User: The target is a DUF6673 domain-containing protein from Lachnospiraceae.

Target sequence: MVIHGICLDFALYNADKDTKEKYFRELEKMQHLLKNVPHGNEQEKNKYLCDSIKQMFDSIFGEGAGVEVCGEENDLLLHMDAYEQLVNEQIRQQEQYNGIMERLGSMRKRK

Starting nanobody, numbered sequentially along the chain: QVQLVESGGGPVEAGGSLRLSCAASGRTFSIVVMAWFRQAPGKEREFLSVLRWRSGTTSIADSVKGRFTMSRDPAKITVYLQMNGLKPEDTAVYYCAAGSRLTGGESRGEKDYDDWGQGTQVTVSS

Modelled complex:
């Protein structure tokens, strides 16, 4: 997949077990973090969210991936857009997997 | 495809320094990461450092942290490995690699890279 011109190797169901667990853990952690933003002024909240999104990318794709994708500045919309693109790709891959498994389950019932 | 040419290897005395260069050509717009690896005789290829091309940020293996640094010249599409405090155990063939994507392996695995140079020999005498 490509986010902000950076090609990323994100294969949720084609990764080894440890990598797959890391993907789910980091995306789930980010989802909880968005529901529990610390109190602060607008600039503090923006910095917190931008830093958290960079850390998520770093955990999934390696150190420095967050800066490579999102840049060094606290551009909130740019960071949220990058996060949304990754979540949408996770959902797309999960739907593809679930659809295949459902069809294979139907084939077994015919036998 | 990206063609990679390493240079700057050779003999050096222990405690000495060398600077390796790796010039990229071909489809260089596809470069997302560039890295240095080394392979000592009878050993597997060892990750040393990676540079992320858009930002210029680098990561370095713990085994050489504080002695080796990676840098670039974007105008020449070239990366460098500055090696200081060289030891006999640093004797190896040093390889440059280029990759077109960020991976879940933190860009430390051989399989994270699409293109490889021929290598340059570094020999550290005691």
């Amino acid at each position: 997949m490509v986010i902000h011109g950076i090609c990323l190797d994100f294969a949720l169901y084609n990764a080894d077990k440890d990598t797959k667990e890391k993907y789910f853990r980091e995306l789930e952690k980010m989802q909880h973090l968005l529901k529990n933003v610390p109190h602060g002024n607008e600039q503090e909240k923006n910095k917190y969210l931008c830093d958290s999104i960079k850390q998520m990318f770093d955990s999934i794709f390696g150190e420095g991936a967050g800066v490579e994708v999102c840049g060094e500045e606290n551009d909130l919309l740019l960071h949220m857009d990058a996060y949304e693109q990754l979540v949408n790709e996770q959902i797309r891959q999960q739907e593809q997997y679930n659809g295949i498994m459902e069809r294979l389950g139907s084939m077994r019932k015919r036998k | 495809q990206v063609q990679l040419v390493e240079s700057g290897g050779g003999p050096v005395e222990a405690g000495g320094s060398l600077r390796l260069s790796c010039a990229a050509s071909g489809r260089t717009f596809s470069i997302v990461v560039m890295a240095w690896f080394r392979q000592a005789p009878g050993k597997e290829r060892e990750f040393l450092s990676v540079l992320r091309w858009r930002s210029g940020t680098t990561s370095i293996a713990d085994s050489v942290k504080g002695r080796f640094t990676m840098s670039r010249d974007p105008a020449k599409i070239t990366v460098y490995l500055q090696m200081n405090g060289l030891k006999p155990e640093d004797t190896a063939v040093y390889y440059c690699a280029a990759g077109s994507r960020l991976t879940g392996g933190e860009s430390r695995g051989e399989k994270d890279y699409d293109d490889w140079g021929q290598g340059t020999q570094v020999t550290v005498s005691s």

Reply: Every structure here is computed, so each effect on binding is a prediction rather than a measurement.

User: What does Ser55Thr do in the binder's CDR2?

Reply: Predicted binding is much weaker. Ser55 hydrogen-bonds to the target's helical Glu68 through both backbone and side chain. Threonine keeps the hydroxyl and adds a methyl, which may crowd the site, but this candidate cannot be placed reliably. The starting design remains the running best.

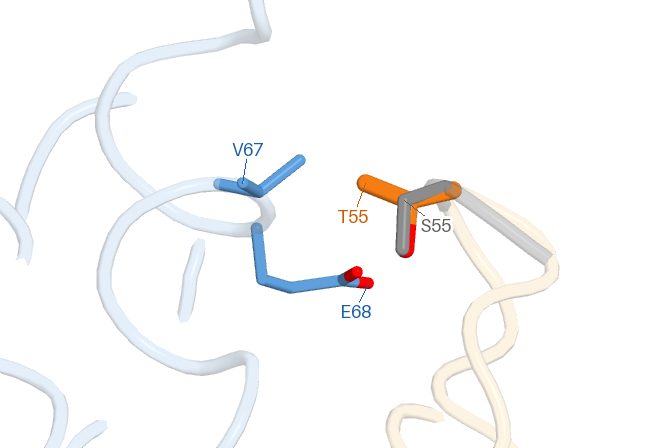
Ser55Thr is laid onto the earlier pose near target Val67 and Glu68, with the old side chain gray, the new one orange and target residues blue. In every panel, a dashed line is a polar contact in that particular model; the text counts only contacts that most of the models share.

User: What about Arg101Lys in CDR3?

Reply: This replacement is computed to be favorable and becomes the running best. Arg101 lies against target Cys7 and forms a salt bridge with Asp9. Lysine loses that bridge but touches both residues and adds Leu8. Binder Leu102 and Glu106 also reach target Phe61, and Glu106 pairs with target Lys22, so the slimmer side chain may let the loop settle better.

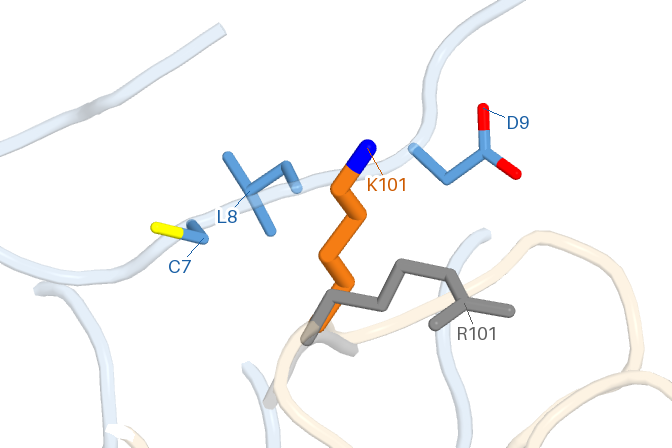
Arg101Lys is shown with target Cys7, Leu8 and Asp9.

User: How does Ser55Thr fare with Lys101 in place?

Reply: The calculation again strongly disfavors it. No dependable binding arrangement emerges, so whether threonine retains serine's hydrogen bonds to target Glu68 is unclear.

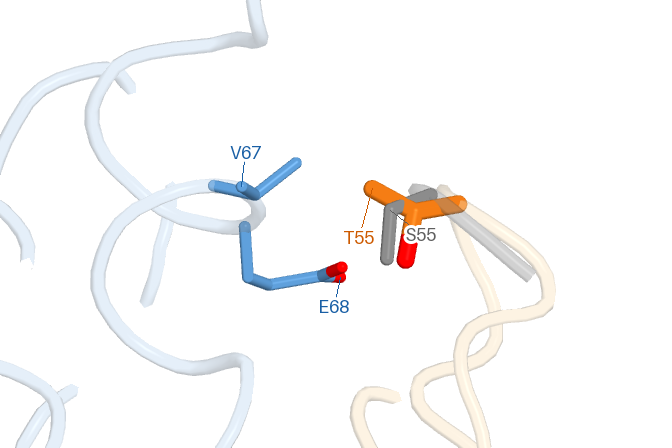
Ser55Thr is overlaid on the earlier pose beside target Val67 and Glu68.

User: And Thr57Arg in CDR2?

Reply: The modelled interface improves, and Arg57 joins the running best. Threonine only grazes target Gly64, whereas arginine reaches Val67 and forms a salt bridge with Glu72. Binder Ser59 also gains a hydrogen bond to the target's Glu63 backbone. The longer reach probably helps.

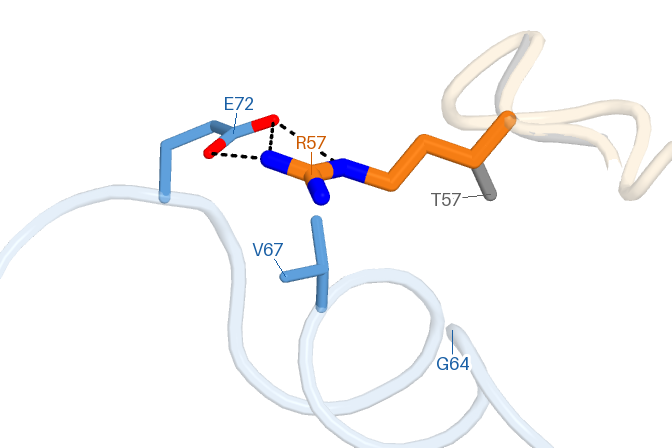
Thr57Arg appears with target Gly64, Val67 and Glu72.

User: What happens with Ser55Asn?

Reply: It is expected to reduce affinity sharply and is dropped. Asparagine can form hydrogen bonds, but may be too large to reproduce serine's fit against target Glu68. Its placement is too uncertain to tell.

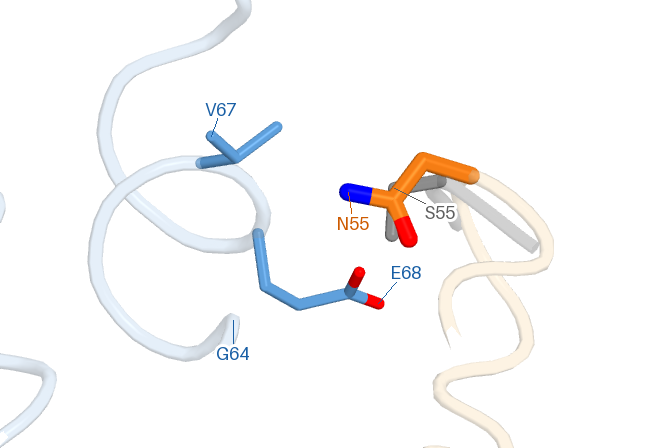
Ser55Asn is superimposed on the earlier pose near target Gly64, Val67 and Glu68.

User: What does Lys101Ser do?

Reply: Predicted binding is far weaker, so Lys101 stays. Serine touches target Cys7 and Leu8 but loses Asp9, and binder Ser59 loses its bond to the target's Glu63 backbone. This suggests that position 101 needs enough length to cover Asp9.

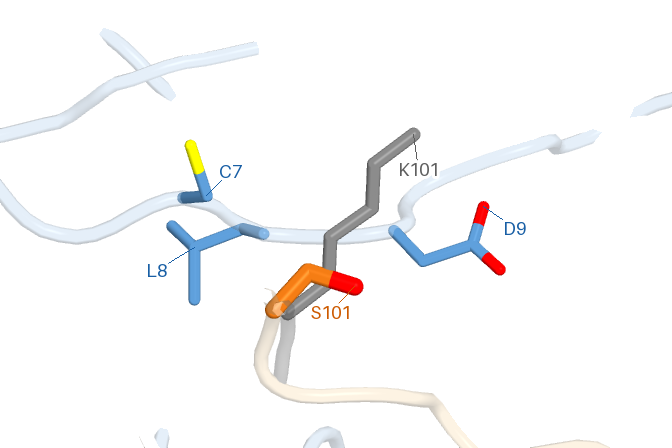
Lys101Ser is drawn beside target Cys7, Leu8 and Asp9.

User: How about Arg57Tyr + Gly104Met?

Reply: The pair is expected to enhance affinity and becomes the running best. Tyr57 gives up the salt bridge to target Glu72, hydrogen-bonds to Glu63, and rests against Glu63, Gly64 and Val67. In CDR3, Gly104 offers just a backbone hydrogen bond to target Lys22, while methionine fills a largely hydrophobic patch formed by Phe10, Ala11, Leu12, Thr19, Ile60 and Phe61.

Binder Arg52 and Arg54 gain hydrogen bonds to the target backbone at Phe61 and Val69, respectively, while binder Glu106 loses target Lys22 and Phe61. Burying nonpolar surface could explain the gain, but this candidate cannot separate the two replacements.

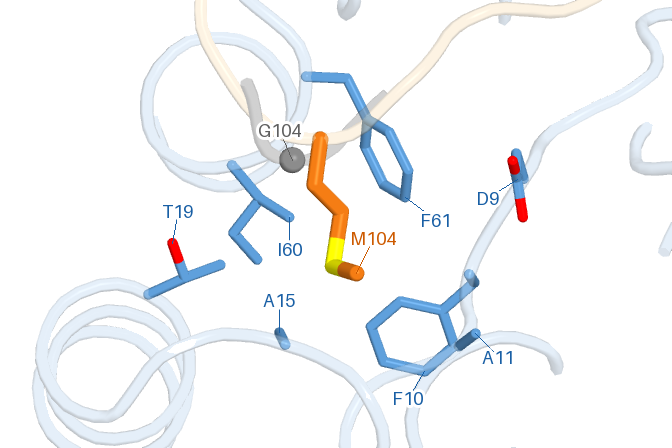
Gly104Met is shown among target Asp9, Phe10, Ala11, Ala15, Thr19, Ile60 and Phe61.

User: What is the effect of Arg54Ser in CDR2?

Reply: The modelled interface deteriorates severely, so Arg54 stays. Arginine hydrogen-bonds to the target backbone at His4, Glu68 and Val69 and leans on Ile6. Serine keeps only contact with Glu68, including the bond from its own backbone, and seems too short to span the site.

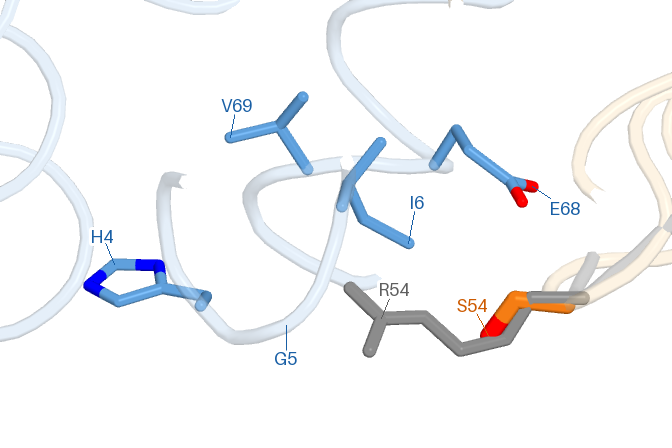
Arg54Ser appears with target His4, Gly5, Ile6, Glu68 and Val69.

User: And Leu102Phe in CDR3?

Reply: It is computed to be highly unfavorable and is set aside. Leucine nestles among target Ile6, Leu8, Phe61 and Ala65, while its backbone pairs with Cys7 and Asp9. Phenylalanine keeps all this and adds Glu68, but binder Arg54, Tyr57 and Met104 lose target Val69, Val67 and Ala11, respectively. The bulkier ring may displace its neighbors.

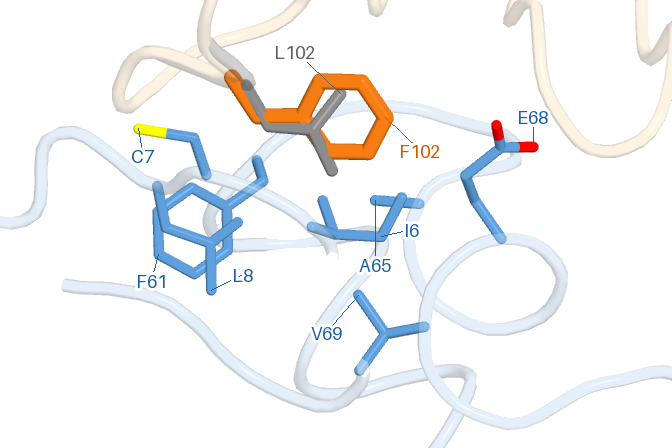
Leu102Phe is shown with target Ile6, Cys7, Leu8, Phe61, Ala65, Glu68 and Val69.

User: What about Tyr57His?

Reply: Predicted binding is essentially unchanged, and the running best keeps tyrosine. Histidine still lies against target Glu63 and Gly64 but loses Val67 and the hydrogen bond to Glu63, so those interactions appear dispensable.

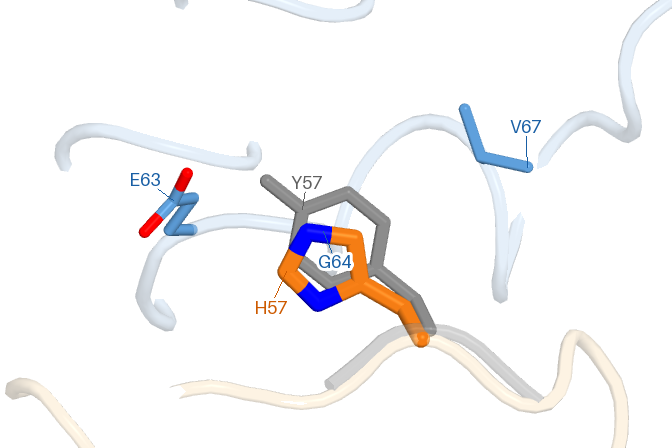
Tyr57His is drawn beside target Glu63, Gly64 and Val67.

User: How does Leu102Arg fare?

Reply: It is heavily disfavored by the calculation, so Leu102 stays. Arginine keeps the backbone pairing, adds a salt bridge to target Glu68 and hydrogen-bonds to the backbone of Phe61, Gly62 and Glu63. However, it loses leucine's nonpolar contact with Ile6 and Phe61, and binder Arg52 loses target Phe61, Gly64 and Glu68. The new polar bonds probably cannot pay for putting a charge in a hydrophobic pocket.

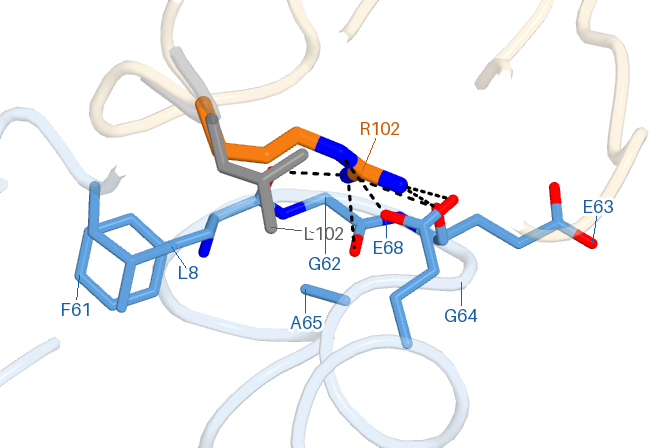
Leu102Arg appears with target Leu8, Phe61, Gly62, Glu63, Gly64, Ala65 and Glu68.

User: What comes of Ser55Asp + Ser59Leu in CDR2?

Reply: Predicted binding is much weaker, and neither is kept. The serines hydrogen-bond to target Glu68 and Glu63, respectively. Aspartate could repel Glu68, and leucine's side chain cannot hydrogen-bond, but with no trustworthy pose and both changed together, the cause is unresolved.

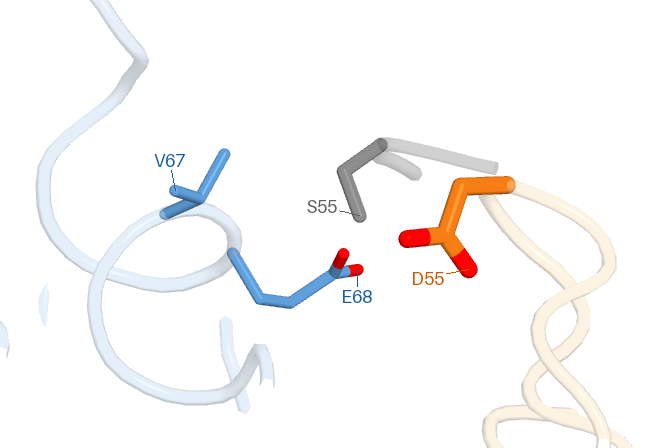
Ser55Asp is shown near target Val67 and Glu68.

User: What does Tyr57Arg do with Met104 present?

Reply: The calculation finds little difference, so Tyr57 stays. Arginine trades target Glu63 and Gly64 for the Glu72 salt bridge and still touches Val67. Since either residue serves here, the earlier predicted gain from Arg57Tyr + Gly104Met most likely comes from methionine.

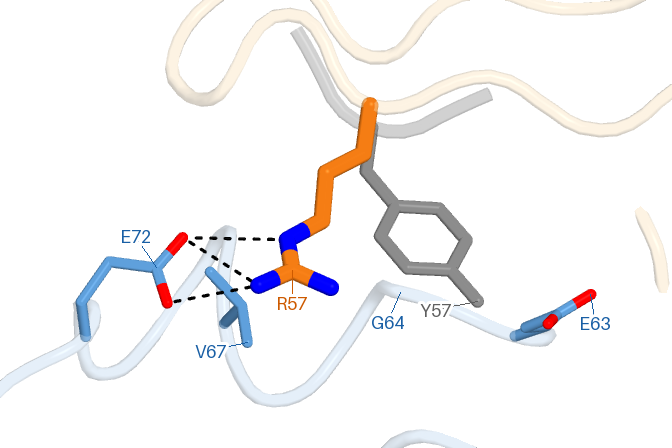
Tyr57Arg is drawn with target Glu63, Gly64, Val67 and Glu72.

User: And Leu102Pro?

Reply: It is expected to reduce affinity greatly and is discarded. No reliable pose results. Proline lacks a backbone NH and restricts the loop, so it plausibly disrupts leucine's pairing with target Cys7 and Asp9, as well as its fit in the pocket.

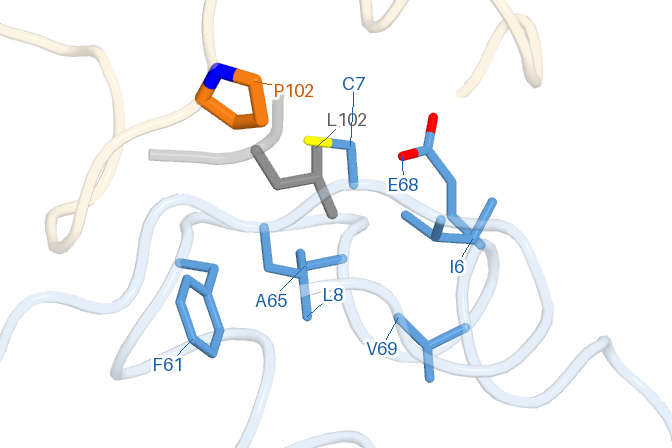
Leu102Pro appears with target Ile6, Cys7, Leu8, Phe61, Ala65, Glu68 and Val69.

User: What does Ser55Thr do in the current running best?

Reply: The modelled interface deteriorates, though less than with this replacement earlier, and Ser55 stays. Threonine preserves serine's contact with target Val67 and its hydrogen bonds to Glu68. Binder Arg54 loses target Val69 and binder Tyr57 loses target Val67, hinting that the methyl nudges CDR2 out of position.

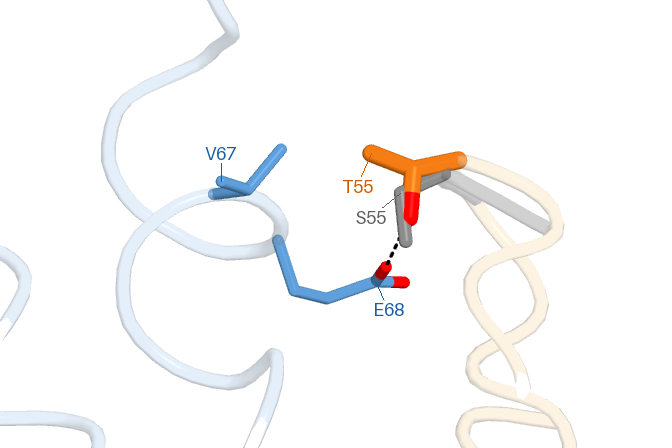
Ser55Thr is shown beside target Val67 and Glu68.

User: How about Arg54Ala + Lys101Leu?

Reply: The pair is computed to be very unfavorable and is dropped. Alanine cannot make arginine's side-chain bonds to the target backbone, and leucine changes the surface facing target Cys7 and Asp9. The Arg54Ser result makes alanine a likely contributor, but the binder's position is uncertain and leucine's share is unknown.

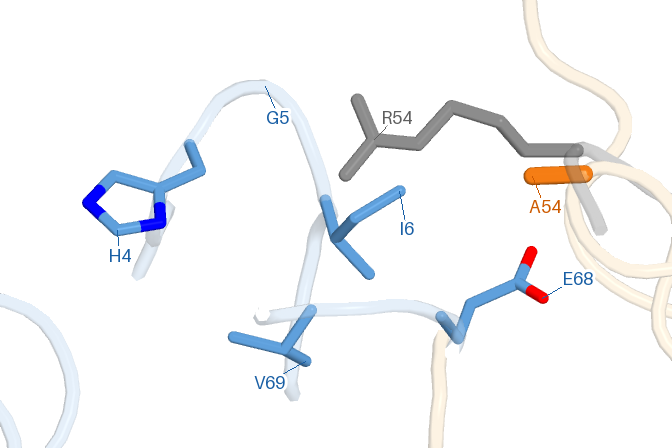
Arg54Ala is drawn with target His4, Gly5, Ile6, Glu68 and Val69.

User: What happens with Ser59Asn + Lys101Tyr?

Reply: Predicted binding holds about level, leaving the running best as it is. Asparagine retains serine's hydrogen bond to target Glu63, while tyrosine covers Cys7 and Asp9, as lysine does, plus Leu8. Positive charge at 101 therefore seems optional, although the two replacements could offset each other.

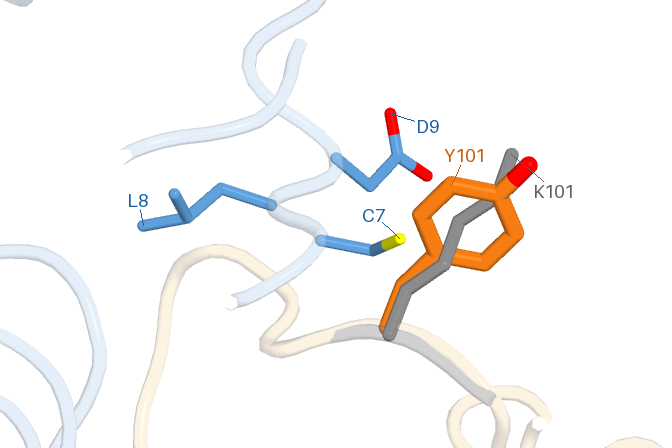
Lys101Tyr appears beside target Cys7, Leu8 and Asp9.

User: And Glu106Leu in CDR3?

Reply: The calculation disfavors it, so Glu106 stays. Glutamate rests against target Gly62 and hydrogen-bonds to the Glu63 backbone, whereas leucine merely brushes Gly62. Binder Arg54 and Tyr57 also lose target Val69 and Val67, respectively. This target loop seems to suit a polar partner.

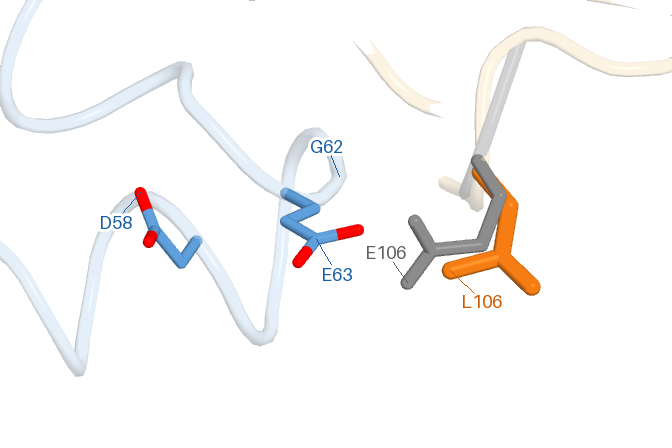
Glu106Leu is shown with target Asp58, Gly62 and Glu63.

User: Which design is best overall?

Reply: It carries Thr57Tyr + Arg101Lys + Gly104Met. Its interface is modelled with confidence, and its predicted binding is much stronger than the starting design's.

Final sequence: QVQLVESGGGPVEAGGSLRLSCAASGRTFSIVVMAWFRQAPGKEREFLSVLRWRSGYTSIADSVKGRFTMSRDPAKITVYLQMNGLKPEDTAVYYCAAGSKLTMGESRGEKDYDDWGQGTQVTVSS

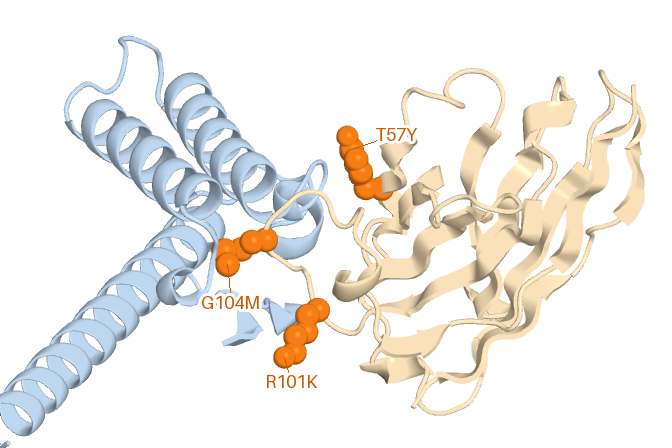
The whole final complex shows the target in pale blue, the binder in pale orange and the side chains that differ from the start as orange spheres.

User: What does this target want from a binder?

Reply: In CDR3, the predictions favor leucine at 102, filling the pocket around target Ile6, Leu8, Phe61 and Ala65 while pairing its backbone with Cys7 and Asp9. They also favor methionine at 104 for the hydrophobic patch around target Phe10, Ile60 and Phe61. Position 101 does well with lysine, and possibly tyrosine, covering target Cys7 and Asp9, and position 106 with glutamate bonding to the target backbone.

In CDR2, they favor a long arginine at 54 to reach the target backbone and a small serine at 55 against target Glu68. Binder Arg52 and Ser59 add hydrogen bonds around target Glu63, while position 57 accepts tyrosine, histidine or arginine.

The predictions argue against shortening 54 or 101, enlarging 55, putting leucine at 106, and placing an aromatic ring, a charge or proline at 102, even when the new side chain makes extra contacts.